Researcher: The target is a phage virion morphogenesis protein from an archaeon, or possibly one domain of it: MSAGFFSTKLDRQSKKLIDGLASKEVLKLKKTISDIGKNYRRNRSKMFSGAQKRDQNLAWKPLNPLTIEFKKRKFGSNKGTLIGSGRLARSIIREGSEGNISKVSDFEGEFGTNVFYAKFHFTGLPNRRVKSARQSAFLRANLGLFKKVGDKIPLPKRDPISPNKSERKTYGEILKQGIIRNLKAIGIEVT

The starting design is a 64-residue minibinder: LEIKETRRKTTDDDDEDKSVFRFLVEMDDDGELVLSISKVTRTKGSSEDDEETYEFDLLKMLLS

The predicted pose of the binder on its target:
């Protein structure tokens, strides 16, 4: 018996997997994709914690207690340096929060936000300036920034959405295990 | 692992801003099962989505 018998055995395993992967039962992956979404939101939570620390160290100093108390009294809650980041972060991290996108089917997941300014973080806006009194009010209310029309308000490039290489590898592994479970359920073992 | 950047026509009627990680399992034109991981960005009123995609061969993943 030669090496050809090993090759034939591997070819049969590949054909078995191909036949199984054509099955609708094997591709019922809604739970698996939901689990990926949970892992994704957890990873975004970790990412935002790091970004908030950097923002506090660079431009936005931690609010002192008197400033925090003033904002509570004026706005009904503590909306310090994290108001804008907190709204964006919450819309990505918390399933069901305002602006959150968490859509799951057997074949597809979409996880992220409909908050319109999320996209500006992908390219950054290094030379951005306050254009209007309305924008000044928005920055104050949502980000805790006190800027006048014409003031520079640069936005650094930081993608809040994309998983990194390690995260993508993890999602692939979750999918692999979900498919393996579904294959076992129809009698196809993956070794 | 290949990284692709594309612009795609908006595929649904939802006219809202969105910025999402998309995870998609689909059969390609050659009958191969592919995992696509994408960043998809839509600006409200735009007829096109911006998309950056990573693709994985599922059969290869299962055999590895």
């Amino acid at each position: 018996m030669s090496a050809g018998f090993f090759s034939t055995k591997l070819d049969r395993q590949s054909k078995k997997l191909i036949d199984g992967l054509a099955s609708k039962e094997v591709l019922k992956l809604k739970k698996t994709i939901s689990d990926i979404g949970k892992n994704y939101r957890r990873n975004r939570s970790k990412m935002f914690s790091g970004a908030q620390k950097r923002d506090q160290n660079l431009a936005w100093k931690p609010l002192n207690p008197l400033t925090i108390e003033f904002k509570k009294r004026k706005f009904g809650s503590n909306k310090g340096t994290l108001i804008g980041s907190g709204r964006l972060a919450r819309s990505i991290i918390r399933e069901g929060s305002e602006g959150n996108i968490s859509k799951v089917s057997d074949f597809e997941g979409e996880f992220g936000t409909n908050v319109f300014y999320a996209k500006f973080h992908f390219t950054g806006l290094p030379n951005r300036r306050v254009k209007s009194a309305r924008q000044s009010a928005f920055l104050r209310a949502n980000l805790g920034l006190f800027k006048k029309v014409g003031d520079k308000i640069p936005l650094p490039k930081r993608d809040p959405i994309s998983p990194n290489k390690s995260e993508r590898k993890t999602y692939g592994e979750i999918l692999k295990q979900g498919i393996i479970r579904n294959l076992k359920a129809i009698g196809i073992e993956v070794t | 692992l290949e990284i692709k950047e594309t612009r795609r026509k908006t595929t649904d009627d939802d006219d809202e801003d969105k910025s999402v990680f998309r995870f998609l399992v689909e059969m390609d034109d050659d009958g191969e099962l592919v995992l696509s991981i994408s960043k998809v960005t839509r600006t409200k009123g735009s007829s096109e989505d911006d998309e950056e995609t990573y693709e994985f061969d599922l059969l290869k993943m299962l055999l590895s």

Where do they meet?

Modeller: The binder's second strand pairs with the target's backbone from Phe107 to Thr113, beside acidic Glu108 and Glu110. Its third strand and helix cover target helices bearing Leu17, Leu21, Phe122, Tyr171, Leu175 and Ile179. All structures and changes in binding here are computed, not measured. Each mutant is compared with the reference, the best design so far, and substitutions are always in the binder.

Researcher: What do Ser19→Asp and Leu62→Tyr do?

Modeller: They are predicted to impair binding. Asp19 keeps the backbone hydrogen bond to target Thr113 and gains a salt bridge to Lys119, but leaves Ile161. Tyr62 loses leucine's hold on target Leu21 and Ile179, and binder Leu59 also disengages, so a loosened helix may be the cost.

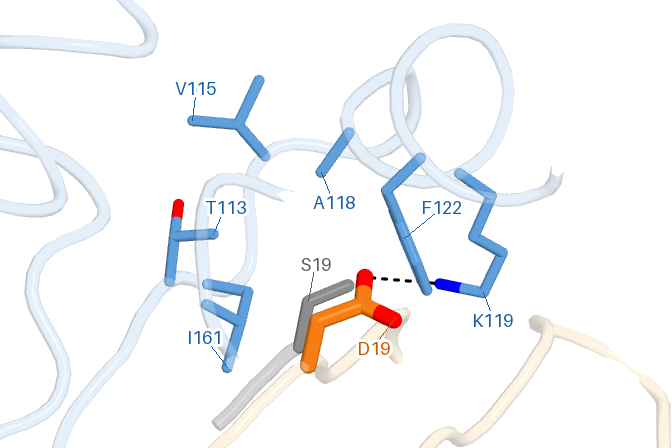
Ser19→Asp near Thr113, Lys119 and Phe122, with the old side chain gray, the new one orange and target residues blue. Dashes in these pictures mark polar contacts in a single prediction; the text goes by what most predictions agree on, which may be fewer bonds.

Researcher: And Val25→Asn with Met61→Glu?

Modeller: The calculation strongly disfavors them and finds no reliable binding arrangement. Val25 touches target Leu175, and Met61 lies against Gly172 and Lys176. Polar replacements probably suit these spots poorly, though either could be responsible.

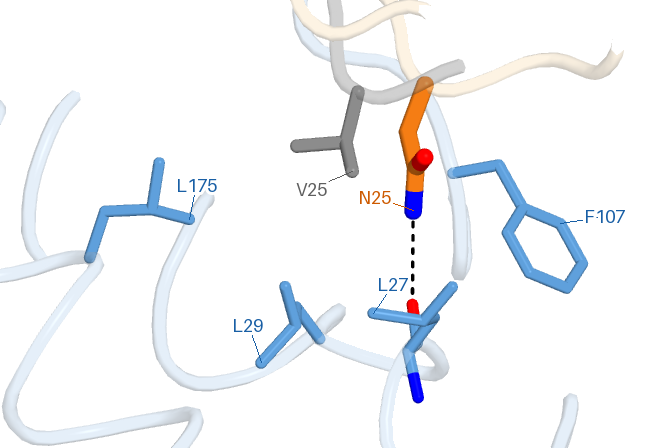
Val25→Asn beside target Phe107 and Leu175.

Researcher: What about Val20→Phe and Thr43→Tyr?

Modeller: Binding is predicted to suffer. Phe20 retains valine's contact with target Ile101 and Glu110 but not Phe111 or Gly112, while Tyr43 touches Lys119 as threonine does. Binder Lys18 loses its salt bridge to target Glu110 and approaches positive Lys103, perhaps crowded by the ring at 20.

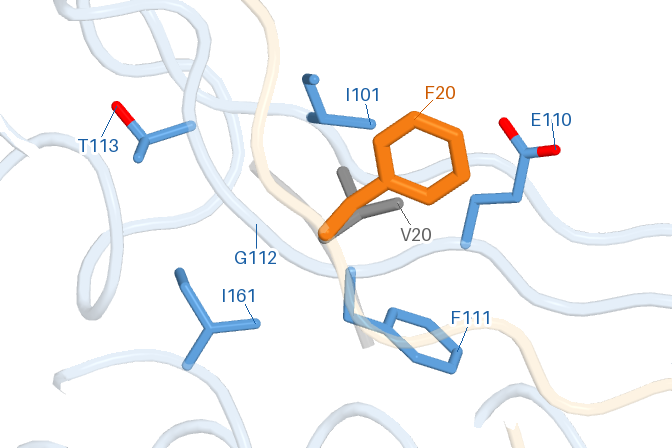
Val20→Phe beside target Ile101, Glu110 and Phe111.

Researcher: Suppose we combine Val20→Arg and Phe21→Asp.

Modeller: That mutant is heavily disfavored, with no dependable model of the complex. Phe21 sits among target Tyr40, Phe111, Pro163 and Tyr171, where burying a charge is likely costly. Arginine's share cannot be separated out.

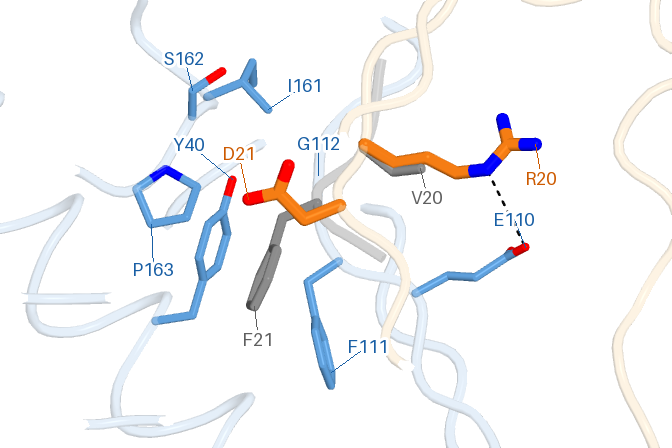
Val20→Arg and Phe21→Asp near target Tyr40, Glu110 and Phe111.

Researcher: How do Phe21→Ile and Leu35→Phe fare?

Modeller: They are predicted to improve binding, and this mutant becomes the reference. Ile21 keeps the backbone bond to target Phe111 and stays against Tyr40 and Pro163, giving up Tyr171 while reaching Ile161 and Ser162. Phe35 adds target Gly172 to leucine's contact with Leu175, and binder Ile37 now meets Tyr171. The hydrophobic surfaces may fit better, but neither substitution can be credited alone.

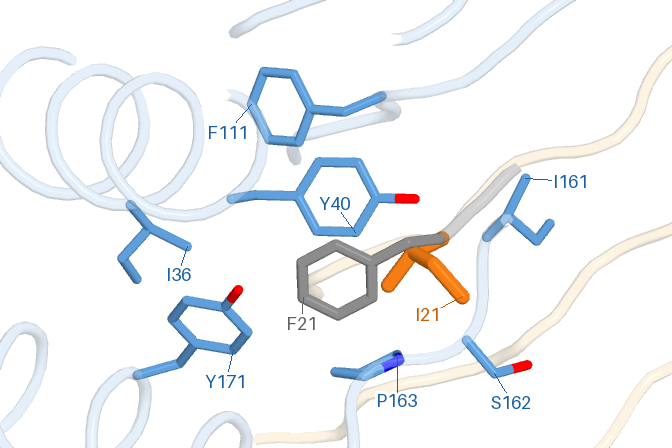
Phe21→Ile among target Tyr40, Phe111 and Pro163.

Researcher: What follows from Arg22→Ile with Thr41→His?

Modeller: Predicted binding hardly changes, so the reference stays. Ile22 still lies against target Glu108 and Glu110, without arginine's salt bridges. His41 keeps target Phe122 and adds Lys119. Either those bridges matter little or the changes offset each other.

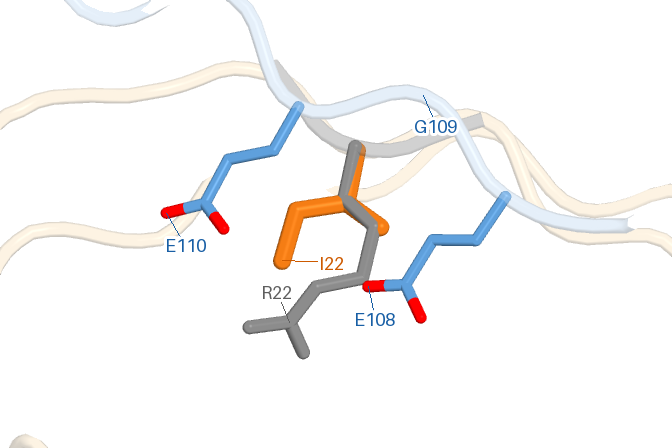
Arg22→Ile beside target Glu108 and Glu110.

Researcher: And Asp17→His with Val25→Phe?

Modeller: The calculation is indifferent. His17 stays on target Phe116 but loses the salt bridge to Lys119. Phe25 preserves the backbone bond to target Phe107 and contact with Leu175, adding side-chain contact with Leu29 and Phe107. There seems to be room for a larger hydrophobic group.

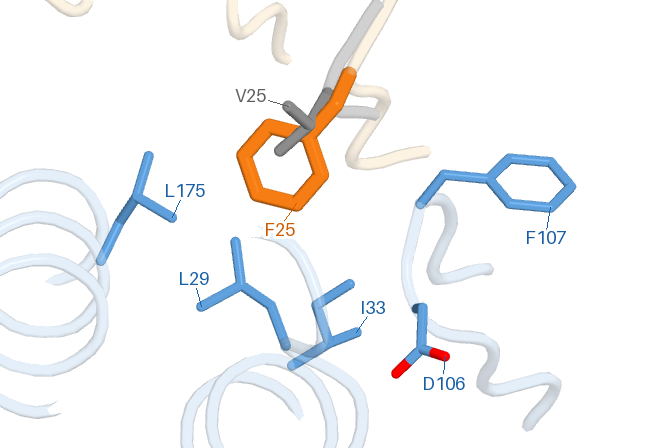
Val25→Phe near target Leu29, Phe107 and Leu175.

Researcher: What if Lys18→Arg accompanies Arg22→Lys?

Modeller: Binding is predicted to stay about level. Arg18 maintains the salt bridge to target Glu110, but leaves Ile101 and nears positive Lys103. Lys22 touches target Glu108 and Glu110 without bridging them, again suggesting that those bridges are dispensable.

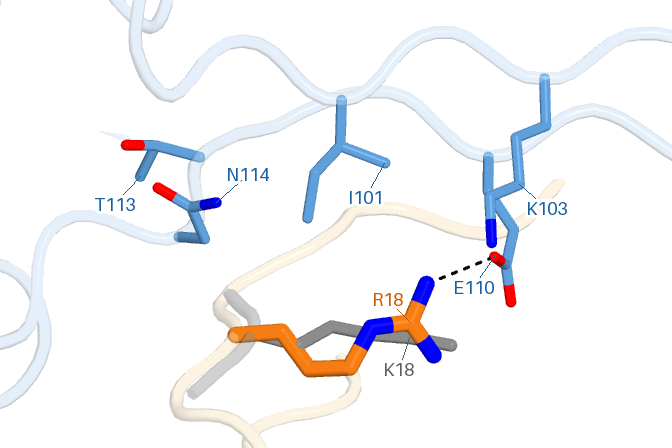
Lys18→Arg near target Lys103 and Glu110.

Researcher: Take Ser19→Phe and Leu58→Gln.

Modeller: These are predicted to impair binding severely, and the binder cannot be placed with confidence. Ser19 bonds through its backbone to target Thr113 beside Phe122, where a ring may not fit. Leu58 covers target Ile179, a poor partner for polar glutamine. Either could explain it.

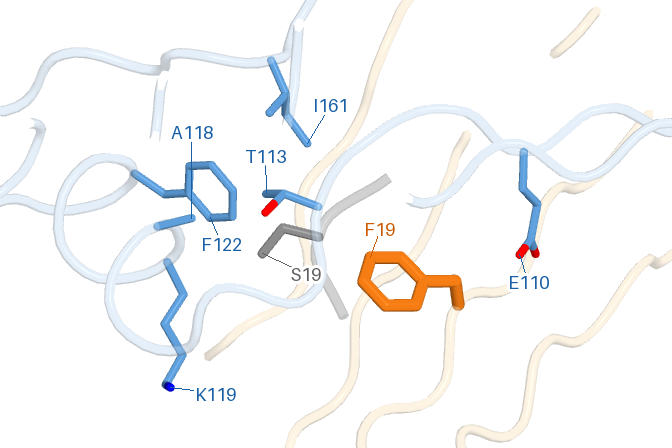
Ser19→Phe, overlaid on the reference's position, near target Thr113 and Phe122.

Researcher: How about Asp17→Glu and Lys39→Glu?

Modeller: They leave predicted binding essentially unchanged. Glu17 preserves contact with target Phe116 and the salt bridge to Lys119. Glu39 turns a salt bridge with target Asp159 into a meeting of like charges, but stays on Phe122 and gains a hydrogen bond to Ser162, which may compensate.

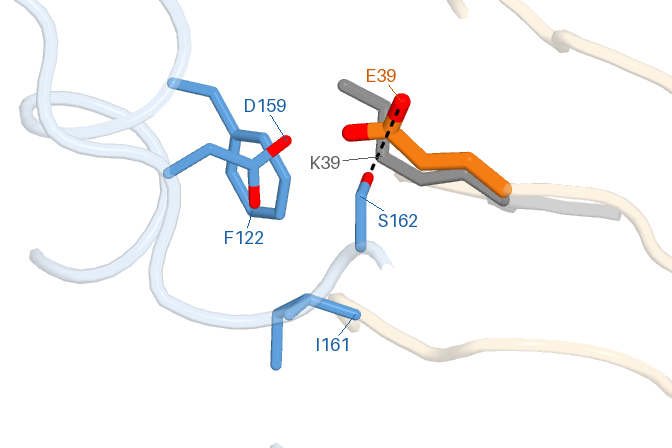
Lys39→Glu near target Phe122, Asp159 and Ser162.

Researcher: And Lys39→Glu with Phe56→Leu?

Modeller: This pairing is disfavored by the calculation. Glu39 again faces target Asp159 and bonds to Ser162, but now loses Phe122. Phe56 only grazes target Arg168, and Leu56 only grazes Gly172, while binder Ile37 leaves Tyr171. Since Glu39 is tolerated in the previous mutant, Phe56 may support neighboring contacts indirectly.

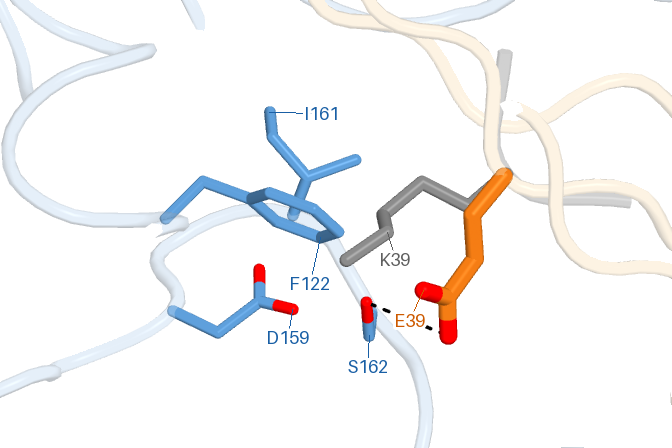
Lys39→Glu beside target Asp159, Ile161 and Ser162.

Researcher: What happens with Leu33→Met and Ile37→Trp?

Modeller: Weaker binding is predicted. Met33 keeps target Leu27 but loses Leu21. Trp37 keeps target Arg168 and trades Tyr171 for Pro163. Binder Val25 also parts from target Leu175, so the new shapes may disturb the hydrophobic fit.

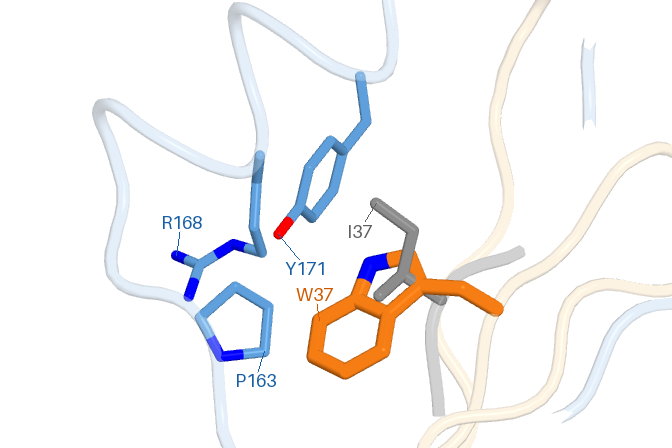
Ile37→Trp near target Pro163, Arg168 and Tyr171.

Researcher: Consider Arg22→Met with Val25→Ile.

Modeller: The calculation sees little difference. Met22 lies along target Glu108 and Glu110 without salt bridges. Ile25 keeps the backbone bond and, like phenylalanine, touches target Leu29, Phe107 and Leu175, again with no net gain.

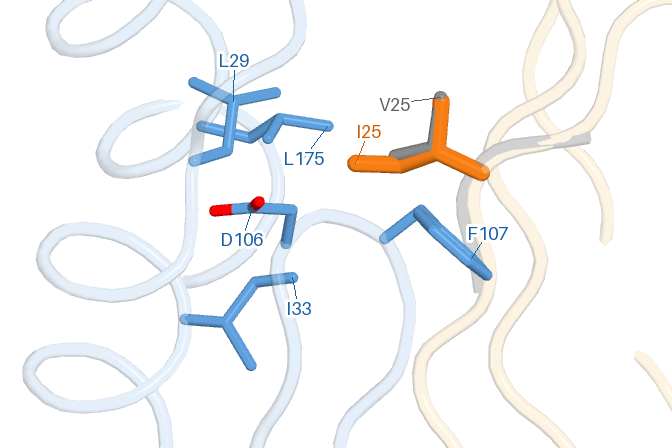
Val25→Ile near target Leu29, Phe107 and Leu175.

Researcher: What about Asp17→Glu with Arg22→Glu?

Modeller: They are predicted to impair binding sharply. Glu22 puts negative charge beside target Glu108 and Glu110, and Glu17 keeps Phe116 but loses the Lys119 salt bridge. Glu17 is tolerated elsewhere, as are uncharged residues at 22, so repulsion at Glu22 is the likelier cause.

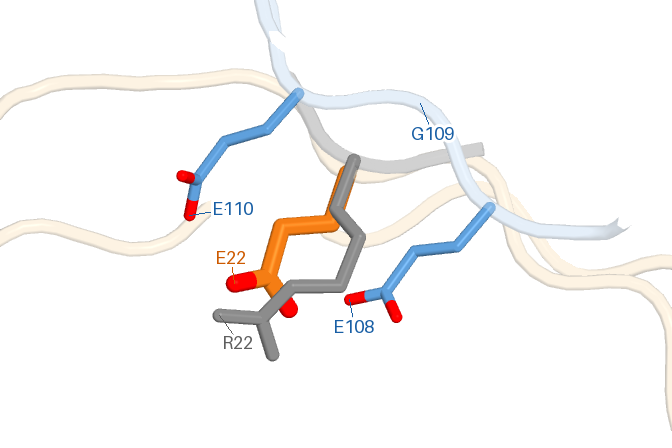
Arg22→Glu beside target Glu108 and Glu110.

Researcher: And Leu24→Arg with Lys39→Arg?

Modeller: The calculation favors this mutant, which becomes the reference. Where Leu24 merely touches target Glu108, Arg24 forms a salt bridge, taking it over from binder Arg22. Arg39 retains target Phe122 and the bridge to Asp159, though not Ile161. Better charge pairing is plausible, but the substitutions share the credit.

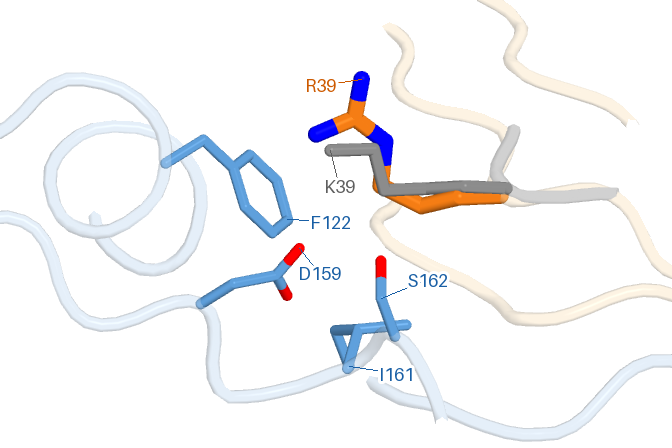
Lys39→Arg near target Phe122 and Asp159.

Researcher: What do Asp17→Asn and Lys18→Val do?

Modeller: Predicted binding holds roughly steady. Asn17 stays on target Phe116 without the Lys119 salt bridge, and Val18 exchanges the bridge to Glu110 for contact with Ile101. These charge pairs appear optional.

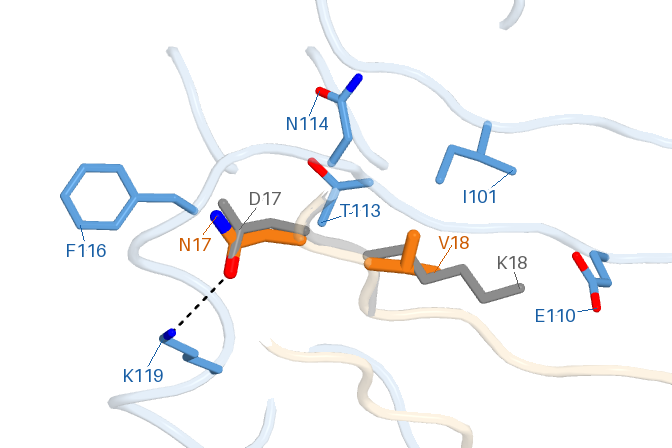
Asp17→Asn and Lys18→Val near target Ile101, Glu110, Phe116 and Lys119.

Researcher: And Asp17→Asn with Val20→Leu?

Modeller: It is neither favored nor disfavored. Asn17 behaves as before. Leu20 keeps target Ile101 and Glu110 but loses Phe111 and Gly112, and binder Lys18 loses its salt bridge. The disfavored Phe20 mutant shares these losses, so they alone do not explain its result.

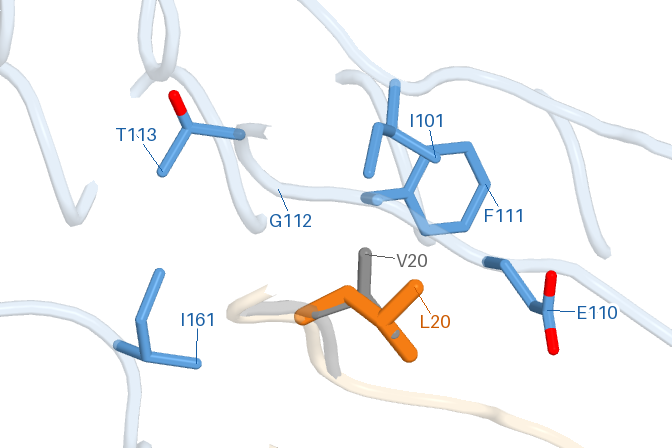
Val20→Leu beside target Ile101, Glu110 and Gly112.

Researcher: How does Val20→Leu fare with Tyr54→Asp?

Modeller: A large loss of binding is predicted. Leu20 makes the same contacts, but Asp54 loses tyrosine's contact with target Arg168 despite its complementary charge. The binder shifts, and its Phe23 leaves target Phe111 and Tyr171. With Leu20 tolerated previously, losing the ring at 54 is the probable cause.

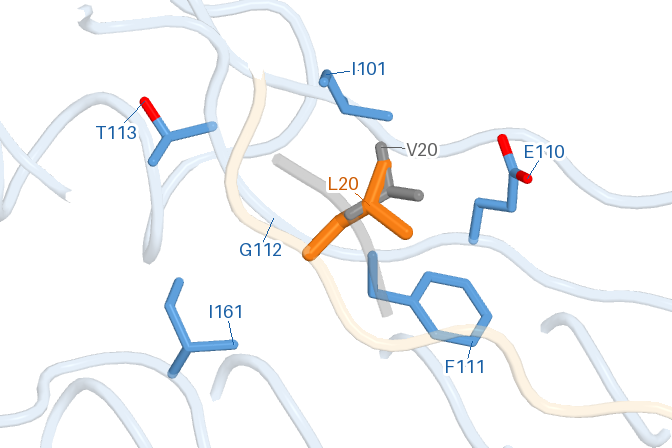
Val20→Leu near target Ile101, Glu110 and Phe111.

Researcher: Which design comes out best overall?

Modeller: The one carrying Phe21→Ile, Leu35→Phe, Leu24→Arg and Lys39→Arg, which has a confidently modelled interface and is predicted to bind better than the start: LEIKETRRKTTDDDDEDKSVIRFRVEMDDDGELVFSISRVTRTKGSSEDDEETYEFDLLKMLLS

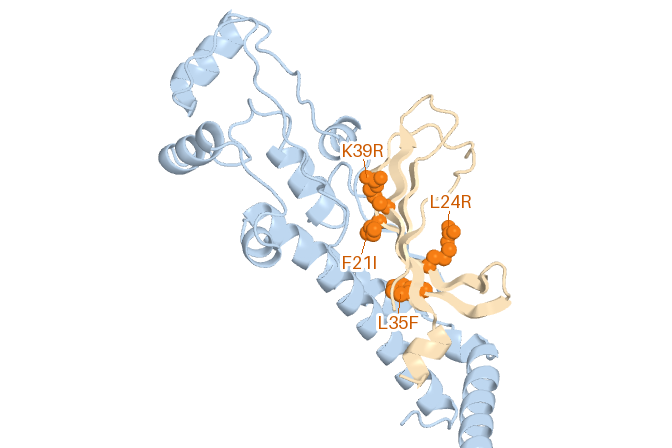
The final complex, with the target pale blue, the binder pale orange and side chains that differ from the start as orange spheres.

Researcher: What does this target want from a binder?

Modeller: The predictions favor a strand paired with the target's backbone through binder positions 19, 21, 23 and 25, with hydrophobic side chains at the last three. They favor Ile21 together with Phe35, supported by Leu33 and Ile37, an aromatic ring at 54 against target Arg168, and nonpolar helix residues at 58, 59, 61 and 62. Arginines at 24 and 39 are favored as a pair, facing target Glu108 and Asp159. Positions 17 and 18 are permissive, and 22 accepts positive or hydrophobic residues.

The calculation argues against acid at 22 or 54 and against polar groups in the hydrophobic patches. Mutants with bulky rings at 19, 20, 37 or 62, or with leucine at 56, are also disfavored. Since substitutions come in pairs, each preference remains an inference.